Mutations in a minibinder against a LuxR-type helix-turn-helix domain

The target was the HTH luxR-type domain-containing protein from Rhodobacterales.

Target sequence: MLKADIDQLGVIANLLALYTAPPTPERPEGKVPLLYDFLTSRERDVLTALAKGMHNSEIAHELGITEVTVRMHTTGARKKMGATTRAQAIALALKRGLITV

Starting binder: SQRMFEAMLPLRLAGAPPSQREDVEAFMRVLFKEQMGVEPITPEETQILEDFVDKYDEDTVFRYKSAVMFVVDNA

Predicted starting complex, target first:
């Protein structure tokens, strides 16, 4: 009970940190709060599927989401990896051991 | 996580330019529904996502998508 309350406060604190993060175009390189420093579970799923050669429509179907959302996760992963292309993001994620095929 | 989403949404809307707030709310609600996965989103809801991605720049989309995903991943 007390531990669950503490965990919930941690979530709220992270939400407030995200809310106050400066949204500047000059700093898109992932110099952002803790929330932006790591691939989300969906970003990993999408990068892994792309690395296996799946098309966006196939990924969308497999994950039960829309193609536009697959593209959003791809872009998010690319930004977090510091990559300018999808292929570079996949290569960096593989090299860093963040995904496997 | 519905509780966390409902707590987070007003904070994000207050930080958004007034002209964007309706768009941001619609986007975040549809994306949250999609990512929680209880039921598929409708074609109209898909259009809300498509319209937001087409209208706003990559950094804006990333900002609000990331906020939703934080709640989803901590649900």
């Amino acid at each position: 009970m007390l531990k669950a309350d503490i965990d919930q406060l941690g979530v709220i604190a992270n939400l407030l940190a995200l809310y106050t993060a400066p949204p500047t175009p000059e700093r898109p390189e992932g110099k952002v709060p803790l929330l932006y420093d790591f691939l989300t579970s969906r970003e990993r799923d999408v990068l892994t599927a792309l690395a296996k050669g799946m098309h966006n429509s196939e990924i969308a179907h497999e994950l039960g989401i829309t193609e536009v959302t697959v593209r959003m996760h791809t872009t998010g992963a690319r930004k977090k990896m510091g990559a300018t292309t999808r292929a570079q993001a996949i290569a960096l994620a593989l090299k860093r051991g963040l995904i496997t095929v | 996580s519905q509780r966390m989403f409902e707590a987070m949404l007003p904070l994000r809307l207050a930080g958004a330019p007034p002209s964007q707030r309706e768009d941001v709310e619609a986007f975040m609600r549809v994306l949250f529904k999609e990512q929680m996965g209880v039921e598929p989103i409708t074609p109209e809801e898909t259009q809300i996502l498509e319209d937001f991605v087409d209208k706003y720049d990559e950094d804006t989309v990333f900002r609000y998508k990331s906020a939703v995903m934080f709640v989803v991943d901590n649900a």

All structures and binding effects here are model predictions, and experiments might show something different.

Trial 1. The starting binder received K65→F and F70→L. K65 had formed a salt bridge with target E43 and packed against target M72 and H73, while F70 had touched target L35. Predicted affinity decreased sharply. The binder shifted, F65 kept only the packing, and L70 had no steady contact. Losing the polar link to E43 was a plausible cause, although neither mutation was tested alone.

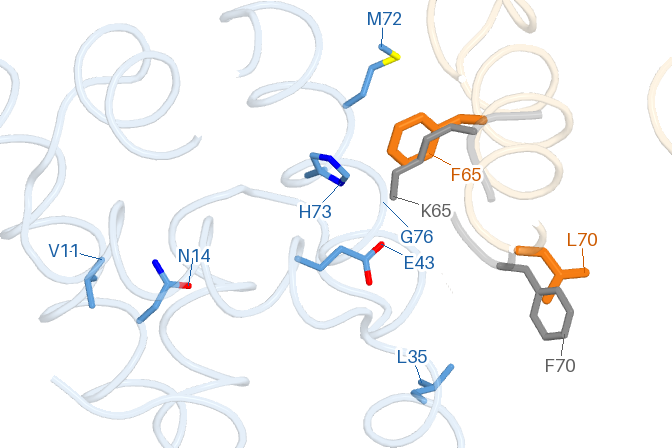
K65→F and F70→L near target L35, E43, M72 and H73, with old side chains gray, new ones orange and target residues blue. Here and below, any dashes link polar atoms that lie close in one sampled model; only those that persist from model to model count as bonds in the text.

Trial 2. F70→Y added a hydroxyl to the binder ring that lay against target L35. The calculation showed no clear preference. Y70 made no lasting contact, suggesting that the L35 interaction was dispensable.

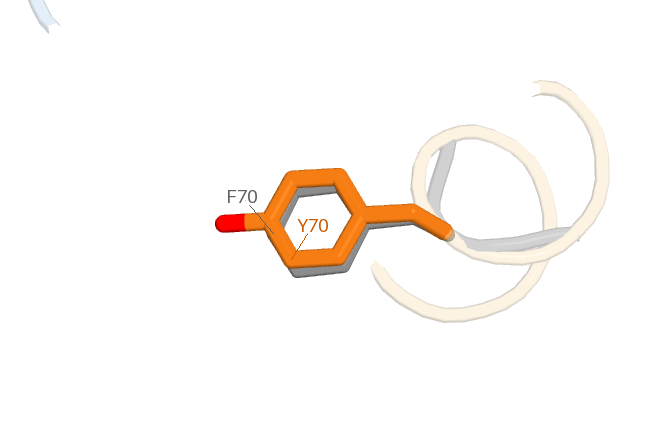
F70→Y in superimposed binders, with no target residue close enough to draw.

Trial 3. R3→W replaced a residue in the binder's first helix that had no steady target contact. Predicted affinity was essentially unchanged. The tryptophan reached target Q8, but this peripheral packing apparently added little.

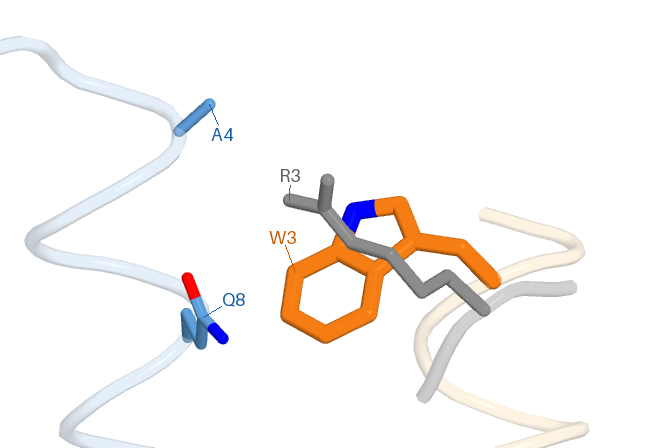
R3→W beside target A4 and Q8.

Trial 4. D73→E lengthened an acidic side chain in the binder's fourth helix, where it had rested against target T40. The variant came out ahead in the prediction and became the current lead. E73 packed against target T40 and S41 and hydrogen-bonded to both the backbone and side chain of S41. The extra methylene probably placed the carboxylate more comfortably at the start of that target helix.

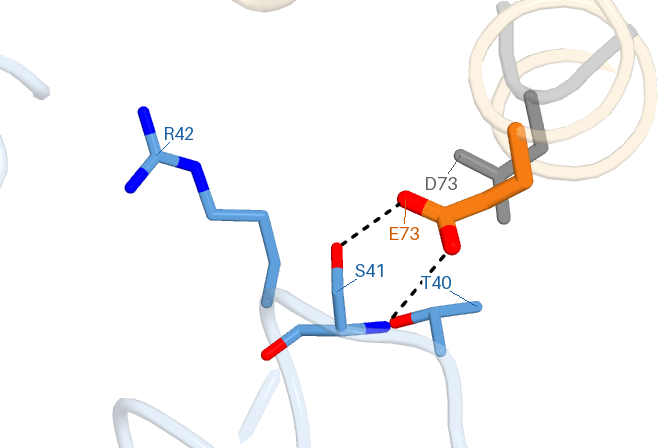
D73→E beside target T40, S41 and R42.

Trial 5. A7→R and K65→Y were made together. A7 had no steady contact; in the current lead, K65 formed a salt bridge with target E43, hydrogen-bonded to target H73 and packed against H73 and M72. The pair was expected to enhance affinity, and the current lead now carried both, along with E73. Y65 kept the packing and hydrogen-bonded to target E43 and H73, while R7 made no steady contact. A ring with a polar tip plausibly suited this mixed surface, though the two contributions were not separated.

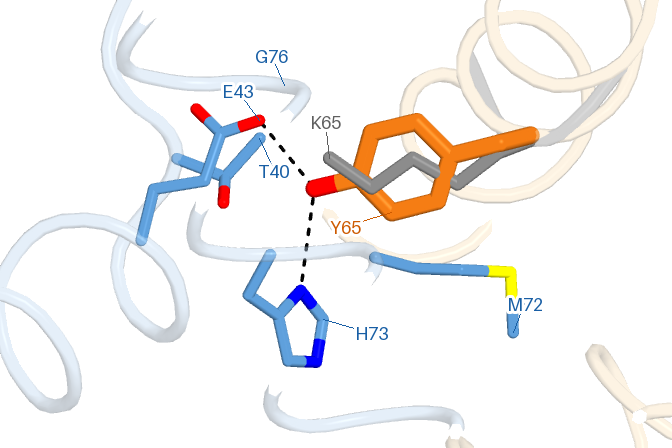
K65→Y in superimposed binders, near target E43, M72 and H73.

Trial 6. L31→A shortened a residue in the binder's second helix that only grazed target T69 and M72. The calculation strongly disfavored it. A31 had no steady contact, and binder Y65 lost its hydrogen bond to target E43. The leucine may therefore have supported the binder's own packing and helped position its neighbors.

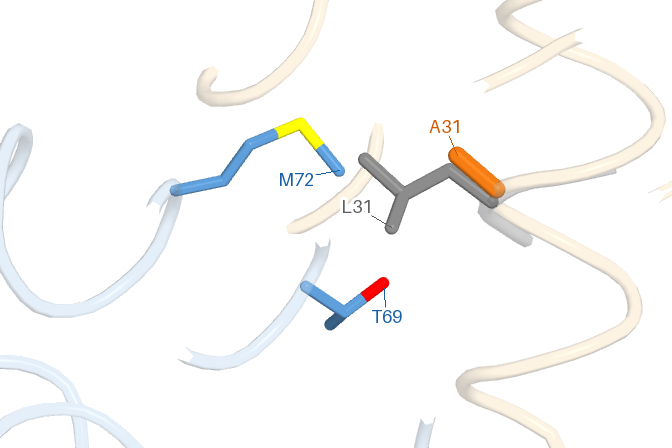
L31→A near target T69 and M72.

Trial 7. E34→Q removed a charge from the binder's second helix. E34 had packed against target I65 and T69 and hydrogen-bonded to the T66 backbone and both threonine side chains. The variant came out about level in the prediction. Q34 kept everything except the bond to the T66 side chain, so shape and hydrogen bonding seemed to matter more than negative charge.

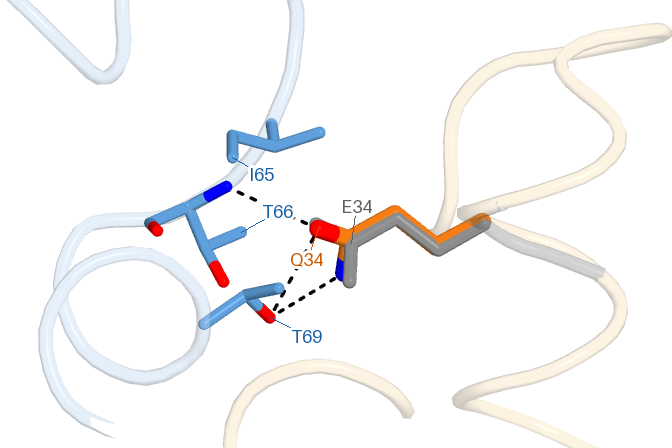
E34→Q beside target I65, T66 and T69.

Trial 8. E34→K reversed the charge of the same binder residue, which engaged target I65, T66 and T69. This was expected to be a much weaker binder. No reliable binding arrangement emerged. Unlike glutamate and glutamine, lysine cannot accept hydrogen bonds with its side chain, which probably made it a poor partner for the T66 backbone.

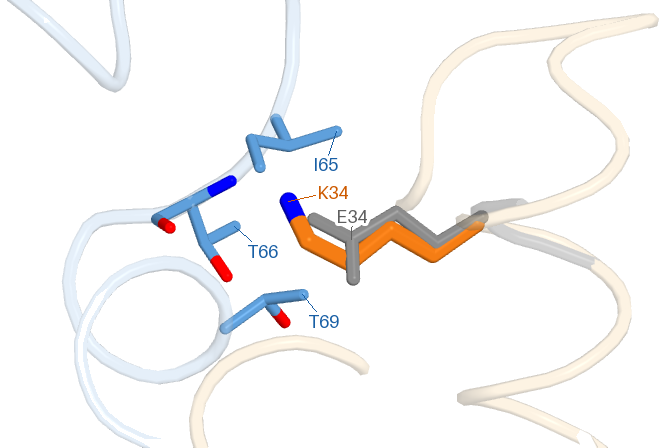
E34→K in superimposed binders, beside target I65, T66 and T69.

Trial 9. F62→T removed a ring in the binder's fourth helix that had covered target G76, K79 and K80. Predicted affinity hardly moved, and F62 stayed. T62 touched only target K79, against which binder E58 now also packed. The ring appeared replaceable despite its broad contact.

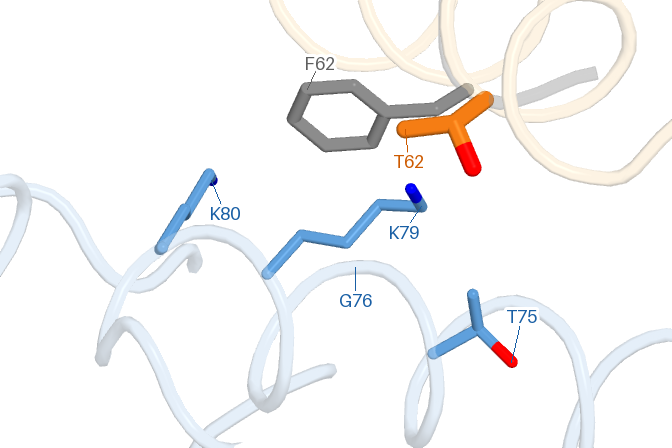
F62→T near target G76, K79 and K80.

Trial 10. L49→W and F62→Y enlarged two binder residues. L49, in the third helix, had packed against target V68, and F62 against target G76, K79 and K80. The pair fell far behind in the prediction. The binder could not be placed with confidence. Crowding by tryptophan near V68 was one possibility, but the tyrosine could also have been responsible.

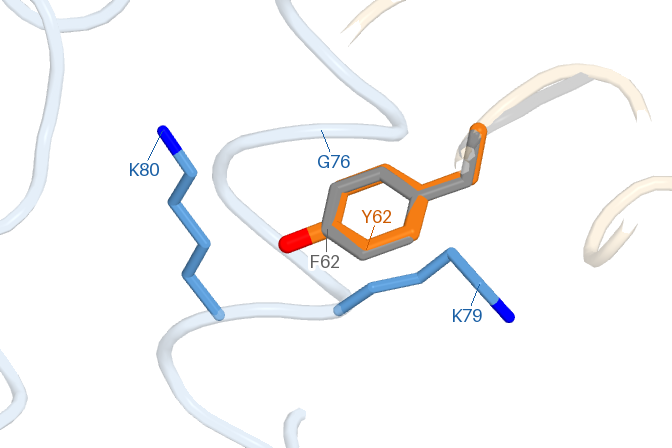
F62→Y in superimposed binders, near target G76, K79 and K80.

Trial 11. E58→S shortened a residue in the binder's fourth helix that had touched target T75 and formed salt bridges with target R78 and K79. No appreciable change in affinity was predicted. S58 hydrogen-bonded to K79. Salt bridges exposed to water often contribute little overall, which might explain why a small polar residue sufficed.

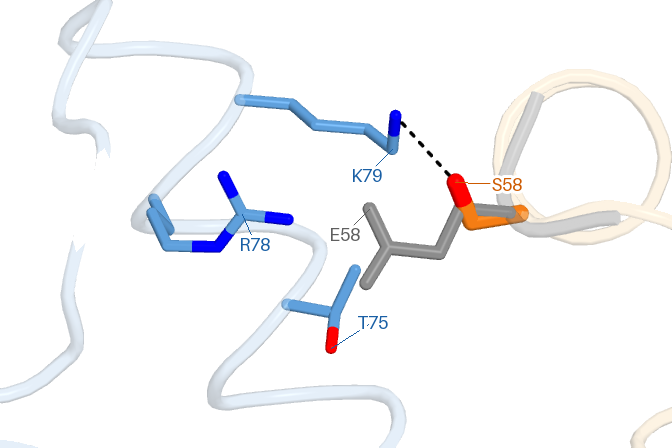
E58→S near target T75, R78 and K79.

Trial 12. Y65→A removed the binder ring that packed against target M72 and H73 and hydrogen-bonded to target E43 and H73. The mutation was expected to reduce affinity. A65 made no steady contact, the binder shifted, and its M69 lost contact with target T40. The tyrosine thus seemed to help seat the fourth helix.

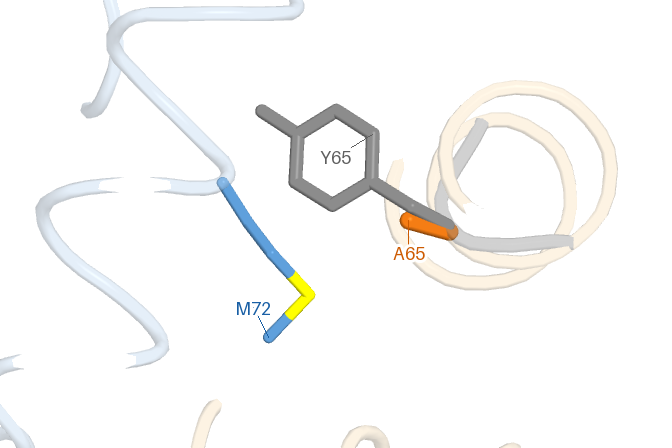
Y65→A in superimposed binders, near target M72.

Trial 13. F62→M and Y65→V replaced two binder rings, the first lying against target G76, K79 and K80, the second engaging target E43, M72 and H73. Predicted affinity decreased steeply. M62 touched only target T75 and V65 only target M72, while binder V61 and M69 lost their respective contacts with target M72 and T40. The fourth helix had probably loosened, though neither mutation could be blamed alone.

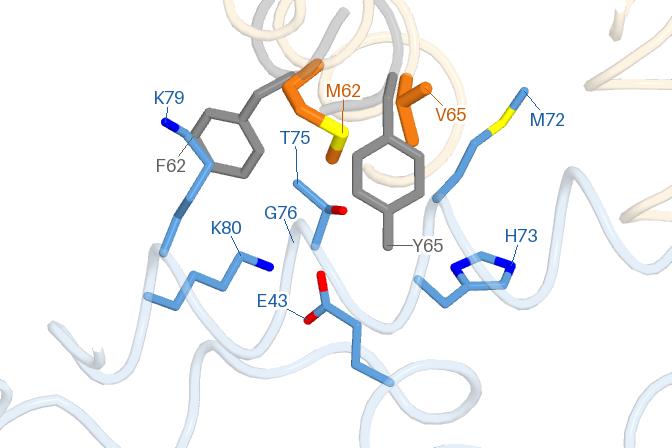
F62→M and Y65→V near target E43, M72, H73, T75 and K79.

Trial 14. E58→Y put a ring where the binder's glutamate had met target T75, R78 and K79. The calculation heavily disfavored this variant. Y58 packed against T75 and K79, but the binder moved. Its D59 and F62 lost their interactions with target K79, and its V61 left target M72. Since serine had been tolerated, bulk was a likelier problem than lost charge.

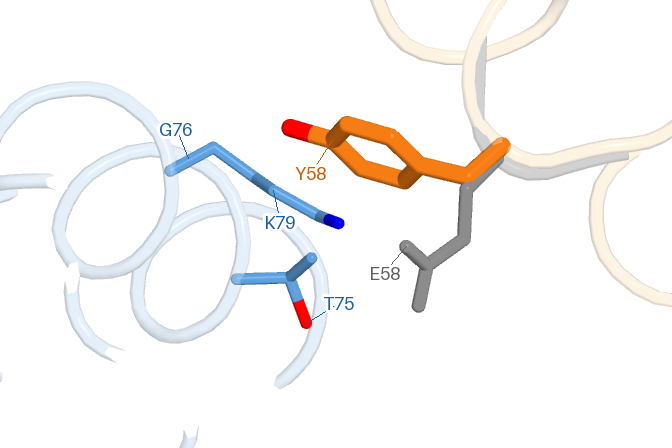
E58→Y in superimposed binders, near target T75, G76 and K79.

Trial 15. L31→Y was combined with Y65→L. Binder L31 had lightly brushed target T69 and M72, and Y65 had engaged target E43, M72 and H73. A far weaker binder was expected. The prediction settled on no dependable complex. Tyrosine might have crowded position 31, and leucine could not supply the hydrogen bonds at 65, but these effects were not separated.

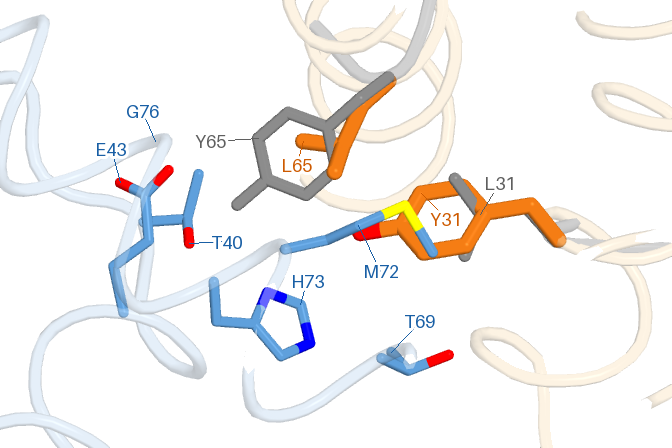
L31→Y and Y65→L in superimposed binders, near target E43, T69, M72 and H73.

Trial 16. Q47→R added a positive charge in the binder's third helix, at a position without steady target contact. The calculation rated it about equal to the current lead. R47 likewise stayed clear of the target, and new packing between binder E58 and target K79 brought no evident benefit.

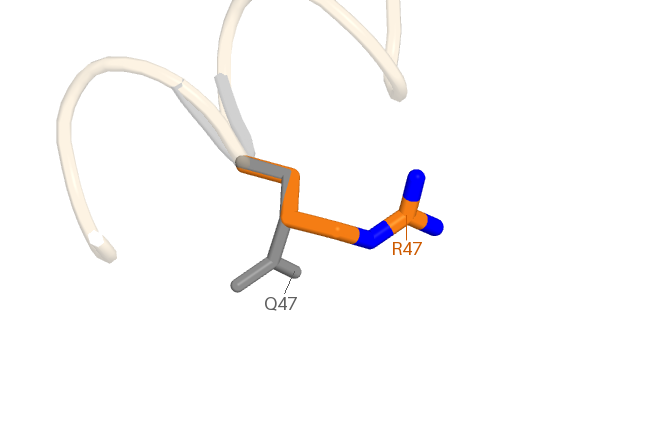
Q47→R, with no target residue close enough to draw.

Trial 17. E34→I and Y65→I placed isoleucine at two binder positions. E34 had hydrogen-bonded to target T66 and T69, and Y65 to target E43 and H73. The variant came out far behind in the prediction. No convincing placement was found, plausibly because both sets of side-chain hydrogen bonds had become impossible.

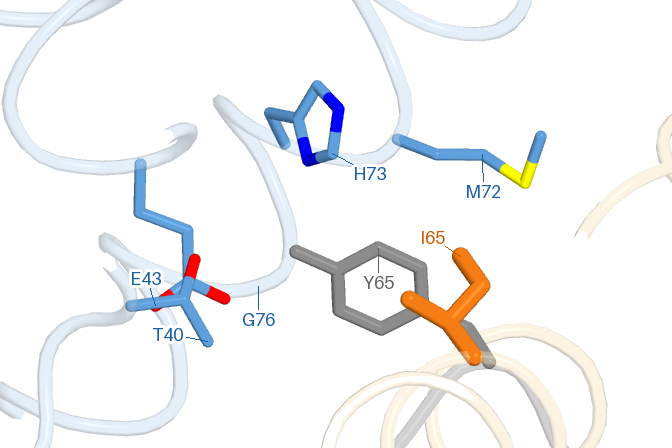
Y65→I in superimposed binders, near target E43, M72 and H73.

Trial 18. E50→L was paired with E73→D. Binder E50 had touched target V68 and formed a salt bridge with target R71, while E73 had packed against target T40 and hydrogen-bonded to target S41. Predicted affinity decreased. L50 kept the packing but lost the salt bridge, and D73 retained the glutamate's contacts. The missing bridge may have mattered, but aspartate had also been less favored in trial 4, so either mutation could have contributed.

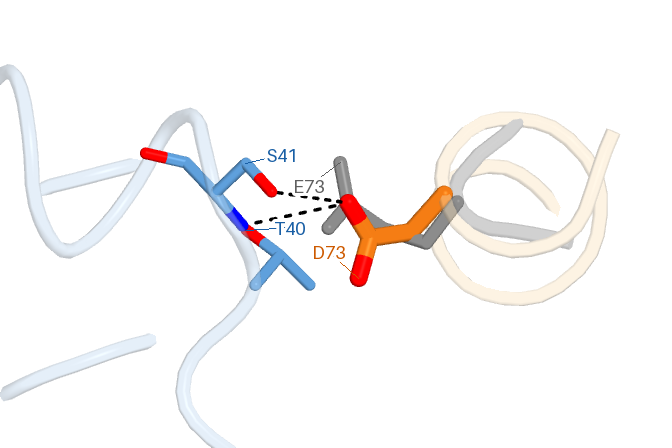
E73→D in superimposed binders, beside target T40 and S41.

The best design overall was the lead from trial 5, carrying A7→R, K65→Y and D73→E. Its interface was predicted with confidence, and it was expected to be a much stronger binder than the starting design.

Final binder: SQRMFERMLPLRLAGAPPSQREDVEAFMRVLFKEQMGVEPITPEETQILEDFVDKYDEDTVFRYYSAVMFVVENA

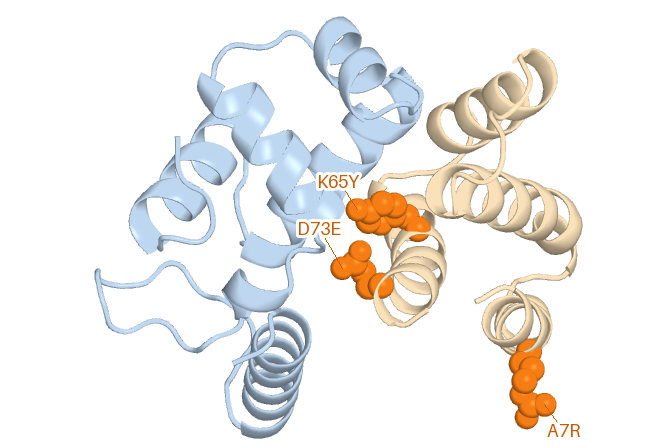
The final complex, with the target pale blue, the binder pale orange and side chains that differ from the start shown as orange spheres.

For this target, the predictions favored a nonpolar center flanked by well-placed hydrogen bonds. Binder F27, L49, V53 and V61 covered target V68 and M72, although none was mutated alone. Binder position 65 did best with tyrosine, which combined packing on target M72 and H73 with bonds to E43 and H73. Position 73 favored glutamate near target S41, and position 34 accepted glutamate or glutamine against target T66 and T69. Leucine at binder position 31 was worth keeping despite its slight contact, as, less certainly, was E50 opposite target R71.

The edge near target K79 tolerated serine at binder position 58 or threonine at 62, and single mutations at binder positions 3, 47 and 70 made little predicted difference. The calculations argued against alanine at 31, lysine at 34 and tyrosine at 58. They also disfavored every variant with a purely nonpolar residue at 65, though only alanine was tested there alone.